# Fitting a nanobody to a HigA antitoxin

How can one protein surface satisfy nonpolar side chains, small hydroxyls and a stretch of exposed backbone all at once? That is the problem posed by this site on a bacterial addiction module antidote protein of the HigA family. All structures and binding effects below come from a model, and experiments might disagree with them.

Target sequence: MKMYNPPHPGEIIKGLWLDPMDITVTEAADAMGISRKTLSKIINGKGRVTPQIAVRLSITLGSSPESWLGHQAAWDLWQLEHNRPRINATPLAVSY

Starting nanobody: EVQLVESGGGLVQAGGSLRLSCVASGISISNDIAAWYRQPPGNERDWVATIREEFTLSADSVKGRFTVSRDNAKNTLYLQMNSLEPEDTATYYCWDITRNIWGQGTLVTVSS

Numbering runs sequentially along each chain, without an antibody scheme. The nanobody's framework lies along the target's N-terminal segment, M1 to P7, while its CDR loops face helical surfaces nearby. Each variant is made from, and compared with, the best design so far, called the template.

## CDR2 and the surface from target E11 to M21

What does L57Y do to a CDR2 leucine that rests against target E11, I12 and L16?

Prediction: The variant is much less likely to bind, by the model, which cannot place it reliably. Tyrosine's rigid ring and hydroxyl may be too much for a space that suits leucine.

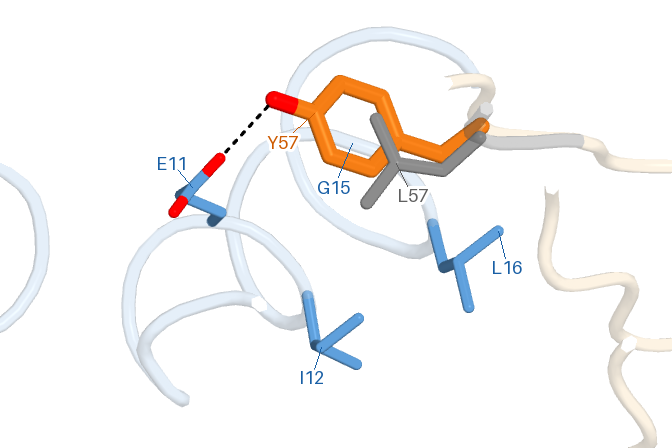
L57Y beside target E11, I12, G15 and L16, with the old side chain gray, the new one orange and the target's residues blue. These views use one predicted model apiece and draw its polar contacts as dashes; some don't hold up in repeat predictions, and the text doesn't count them.

What follows from T50G+R52F+F55I+T56D, all in CDR2? T50 touches target L16, and R52 hydrogen-bonds to the L16 backbone while lying against L16 and W17. F55 covers target P20 and M21, and T56 grazes G15 and L16.

Prediction: Binding is predicted to diminish sharply, and no dependable complex forms. Phenylalanine cannot supply R52's hydrogen bond, but any of the replacements could be responsible.

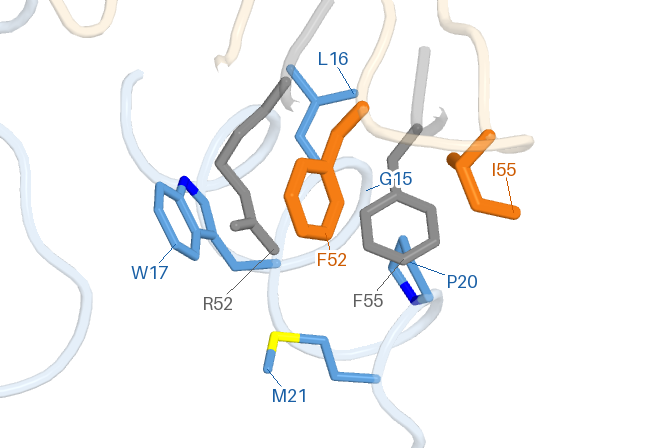
R52F and F55I near target G15, L16, W17, P20 and M21.

What about R52E alone, which reverses the charge of the residue contacting target L16 and W17?

Prediction: It is predicted to bind far worse, with no trustworthy placement. Arginine can lay its long chain against nonpolar groups and donate a hydrogen bond to a backbone carbonyl. Glutamate is shorter and is not a donor, which probably explains the loss.

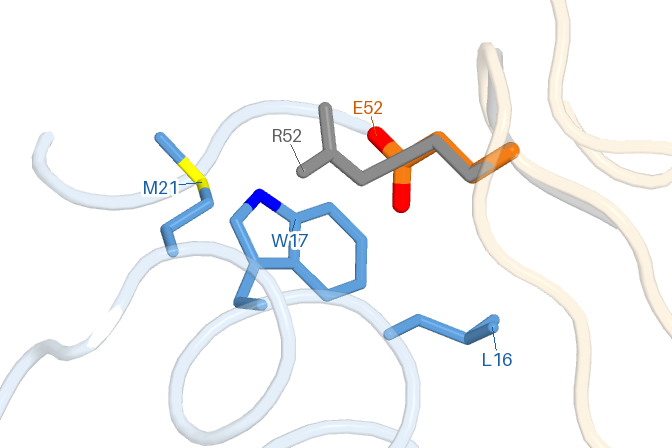
R52E, laid onto the earlier design's pose, with target L16, W17 and M21.

How does F55P fare, replacing the aromatic ring that covers target P20 and M21?

Prediction: Modelled binding is about unchanged, so the template stays. Proline touches target L16 and P20 but leaves M21. Elsewhere, nanobody R45 gains a backbone hydrogen bond with target K2, and nanobody I97 settles against target S67 and H71. The ring appears dispensable, though these gains may mask a cost.

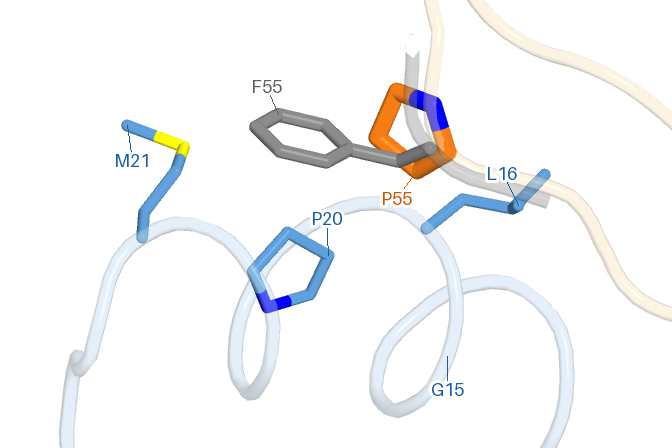
F55P with target G15, L16, P20 and M21.

And F55Y, which adds a hydroxyl to that same ring over target P20 and M21?

Prediction: It makes little difference to predicted binding and is not kept. Tyrosine retains those contacts and also reaches target L16. With both proline and tyrosine tolerated, this position seems undemanding.

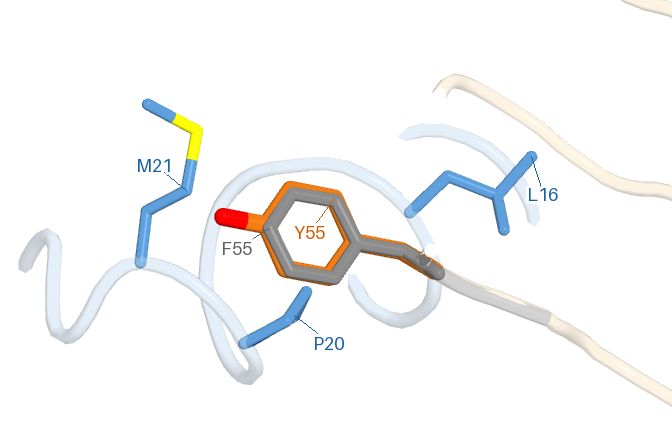
F55Y with target L16, P20 and M21.

What happens with T50V, which swaps a hydroxyl for a methyl next to target L16?

Prediction: The modelled interaction gets weaker. Valine still touches L16, but nanobody L57 loses target I12. The threonine hydroxyl may help position CDR2, although the contacts do not establish this.

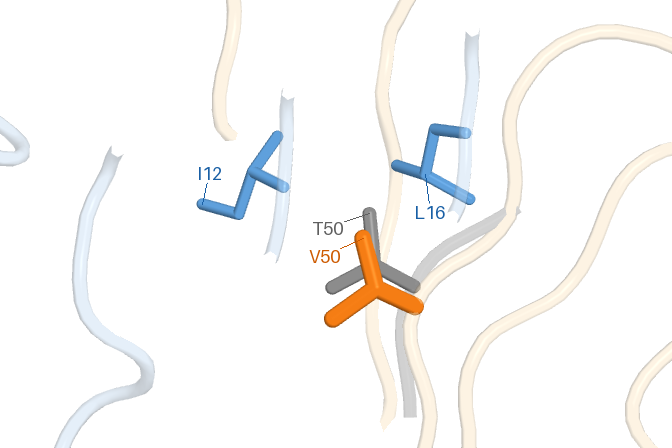
T50V beside target I12 and L16.

## The loops facing target W17, S67 and H71

How does I33F+T50I+L57A+I97T compare? In CDR1, I33 leans on target W17. T50 meets target L16, L57 meets E11, I12 and L16, and I97 in CDR3 only brushes S67 and H71.

Prediction: This variant is predicted to bind much worse, and its position on the target is uncertain. Added bulk at 33 and 50 or lost packing at 57 could be at fault. No single replacement can be judged from this.

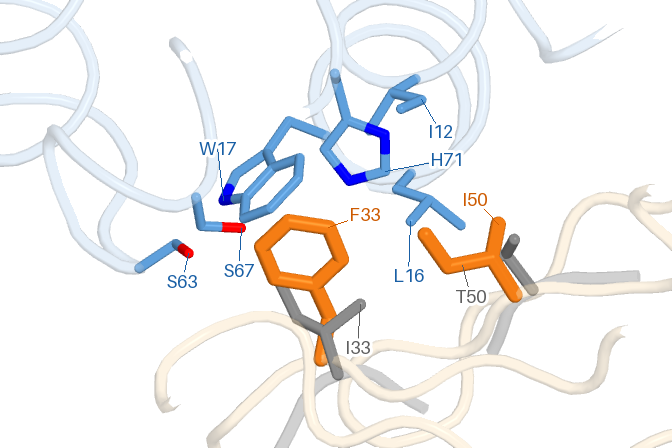
I33F and T50I among target I12, L16, W17, S63, S67 and H71.

What does I97L do, moving the branch point of a side chain that hardly reaches target S67 and H71?

Prediction: It is predicted to diminish binding. Leucine rests on H71 and its backbone hydrogen-bonds to S67, but nanobody L57 again loses target I12. The local gain may come at the expense of the fit elsewhere.

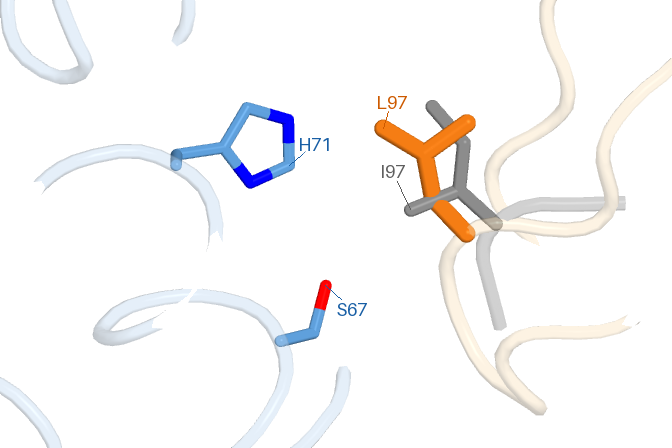
I97L with target S67 and H71.

Consider T50V+R52Y+F55W+I97L. What comes of changing the nanobody's contacts with target L16, W17, P20 and M21, its hydrogen bond to the L16 backbone, and its slight touch on S67 and H71?

Prediction: Binding becomes far less likely, by the model, and no convincing arrangement emerges. T50V and I97L were each unfavorable alone, and losing R52 plausibly adds to the damage.

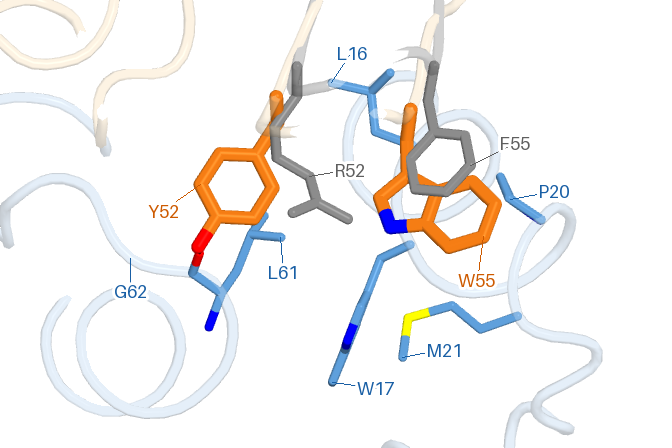
R52Y and F55W near target L16, W17, P20, M21, L61 and G62.

What does I97T do by itself, where isoleucine only skims target S67 and H71?

Prediction: It is predicted to boost binding and becomes the template. Threonine touches H71 and hydrogen-bonds to S67 through both backbone and side chain. Nanobody T98 gains a hydrogen bond to target S63, while T50 loses contact with target L16. Leucine also made the backbone bond, so threonine's small size and hydroxyl are the likely advantage.

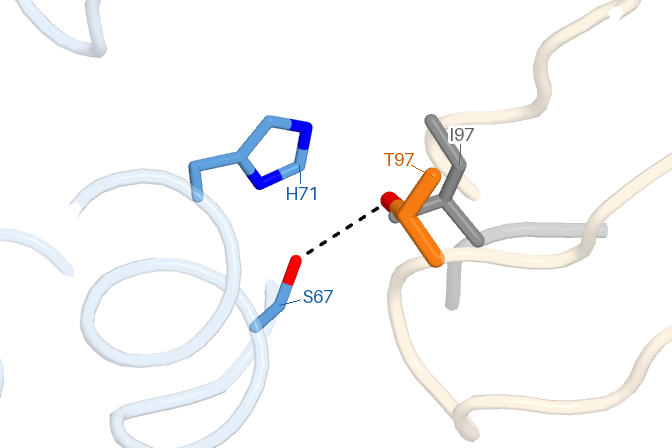
I97T with target S67 and H71.

On this template, nanobody I33 touches target W17 and S63. What is the effect of I33L?

Prediction: The modelled interaction gets stronger, and L33 is carried forward with T97. Leucine keeps W17 and trades S63 for target I12, while nanobody T50 regains target L16. Branching farther from the backbone probably lets it fit this nonpolar patch better.

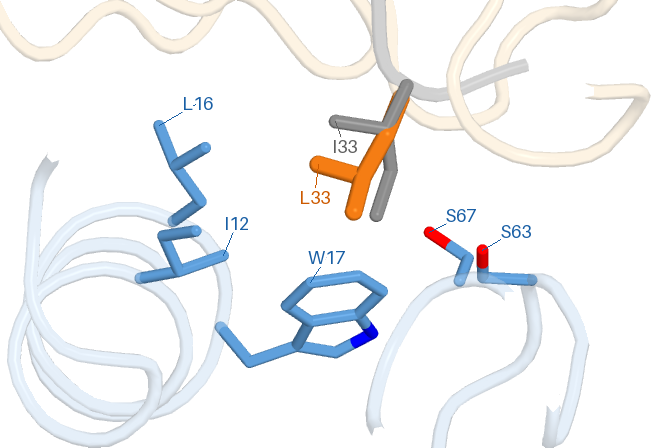
I33L among target I12, L16, W17, S63 and S67.

How does T97L fare, given that threonine hydrogen-bonds to target S67 and rests against H71?

Prediction: A large drop in binding is predicted. Leucine keeps H71, but the bonding to S67 disappears. Nanobody T98 also loses its hydrogen bond to target S63, and nanobody E44 leaves target M3. This supports the idea that a small polar residue at 97 helps seat CDR3.

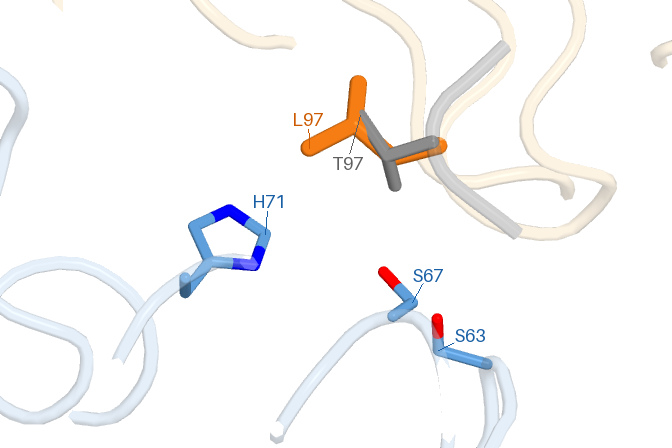
T97L with target S63, S67 and H71.

What does L33F do, putting a ring where leucine meets target I12 and W17?

Prediction: The variant is predicted to bind far worse. Phenylalanine keeps both contacts and adds target S67, W68 and H71, yet nanobody T98 comes away from target S63, and nanobody E44 from target M3. The ring may act as a wedge, touching more of the target while displacing other parts of the binder.

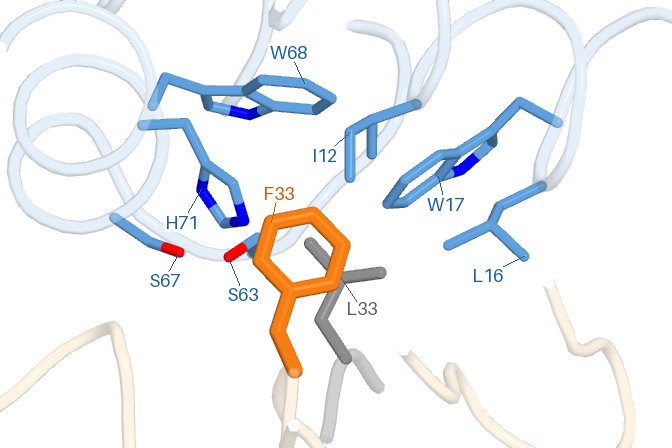
L33F among target I12, L16, W17, S63, S67, W68 and H71.

## CDR3 and target serines S63 and S64

What results from L33T+T50V+T56S+T98N? L33 lies against target I12 and W17, T50 touches L16, and T56 grazes it. T98 hydrogen-bonds to target S63 and, through its own backbone, to S64.

Prediction: The modelled interaction gets much weaker. T33 only grazes target L16, W17 and S63, and N98 bonds to S63 but not S64. V50 and S56 make much the same contacts as before, while nanobody E44 loses target M3. Poorer packing at 33 and reduced bonding at 98 may both add to the cost seen earlier for T50V.

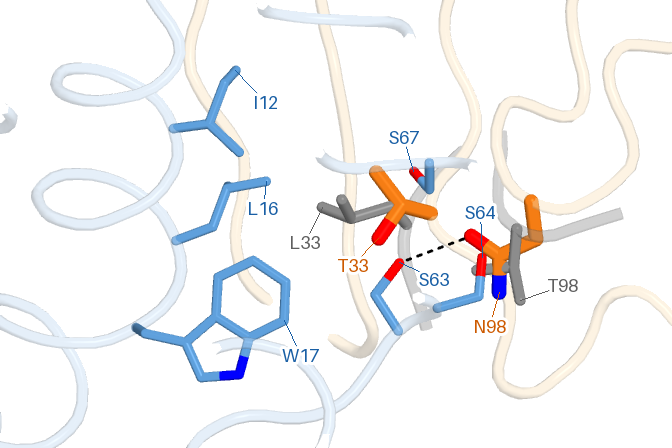
L33T and T98N near target I12, L16, W17, S63, S64 and S67.

What about A34L+F55Y+S58Y+T98D? A34 in CDR1 and S58 in CDR2 have no lasting contact with the target. F55 now touches target L16 and P20, and T98 bonds to S63 and S64.

Prediction: This variant is predicted to bind better, and all four replacements enter the template. D98 hydrogen-bonds to both serines and to the S64 backbone, and nanobody L33 gains target S63. Y55 touches only target P20, while L34 and Y58 still make no steady contact. A carboxylate is a good acceptor for hydroxyl and backbone NH groups, so D98 is a plausible source of the gain, but no variant isolates it.

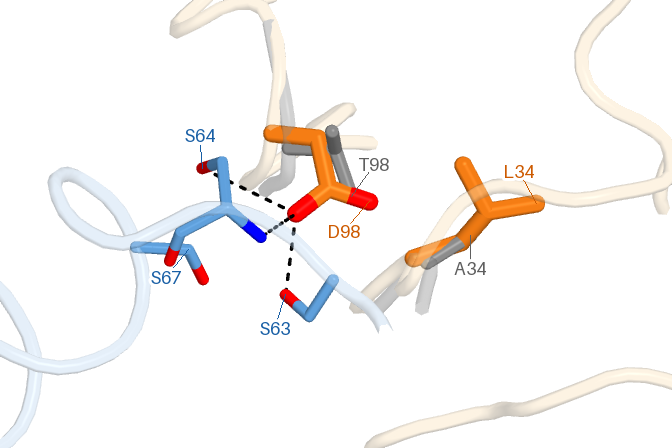
T98D and A34L, with target S63, S64 and S67.

What does Y55I+T56S+T97L+D98E do? Y55 touches target P20, T56 brushes L16, T97 bonds to S67 beside H71, and D98 bonds to S63 and S64.

Prediction: Binding is predicted to diminish greatly. I55 touches target L16 and P20, S56 still brushes L16, and E98 keeps the serine hydrogen bonds. L97, however, holds only H71. Nanobody L33 also loses target I12 and S63, and nanobody D46 loses target Y4. T97L was very costly alone and may be enough to explain this, leaving glutamate's own effect unresolved.

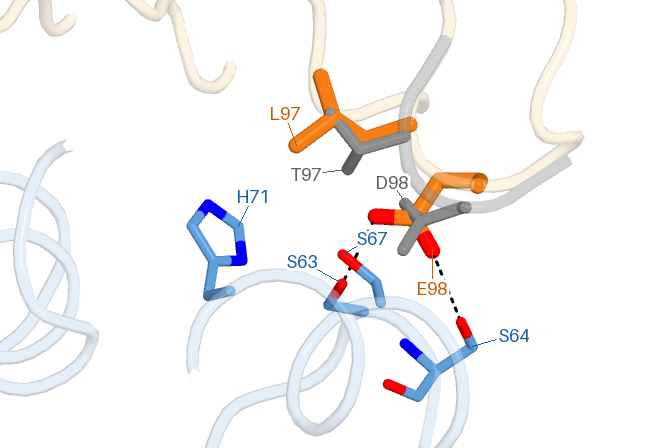
D98E and T97L with target S63, S64, S67 and H71.

## What this target asks of a binder

The best design is I33L+A34L+F55Y+S58Y+I97T+T98D. It is predicted to bind far better than the starting nanobody, with a confidently modelled interface.

Final nanobody: EVQLVESGGGLVQAGGSLRLSCVASGISISNDLLAWYRQPPGNERDWVATIREEYTLYADSVKGRFTVSRDNAKNTLYLQMNSLEPEDTATYYCWDTDRNIWGQGTLVTVSS

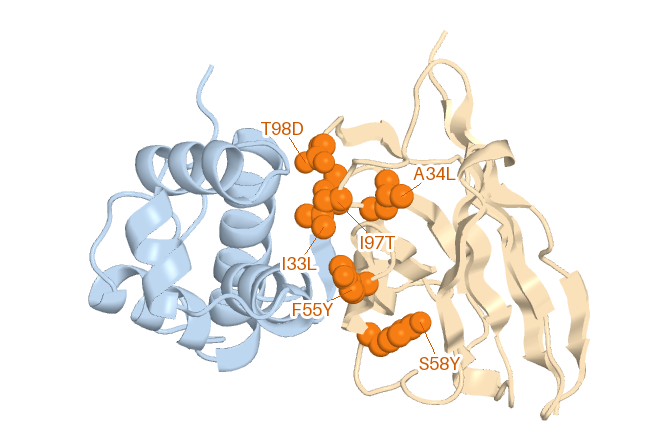
The whole final complex, with the target pale blue, the binder pale orange and side chains that differ from the start as orange spheres.

Against the target's nonpolar I12, L16 and W17, the predictions favor leucine at nanobody positions 33 and 57. They also favor keeping T50, and keeping R52, which both lies against this patch and bonds to its backbone. Position 55, over target P20, is more permissive.

Against the target's serines, the predictions favor compact polar side chains in CDR3: threonine at 97 for S67 and, less certainly, aspartate at 98 for S63 and S64.

The framework supplies the rest. Nanobody R45 and W47 pair backbone to backbone with target K2 and Y4, while nanobody Y37, E44, W95 and W102 surround target M3. These positions were never varied, so their ideal side chains are unknown.

The predictions argue against phenylalanine at 33, tyrosine at 57, valine at 50, glutamate at 52 and leucine at 97. Extra contact is a poor guide when it costs hydrogen bonds or packing elsewhere.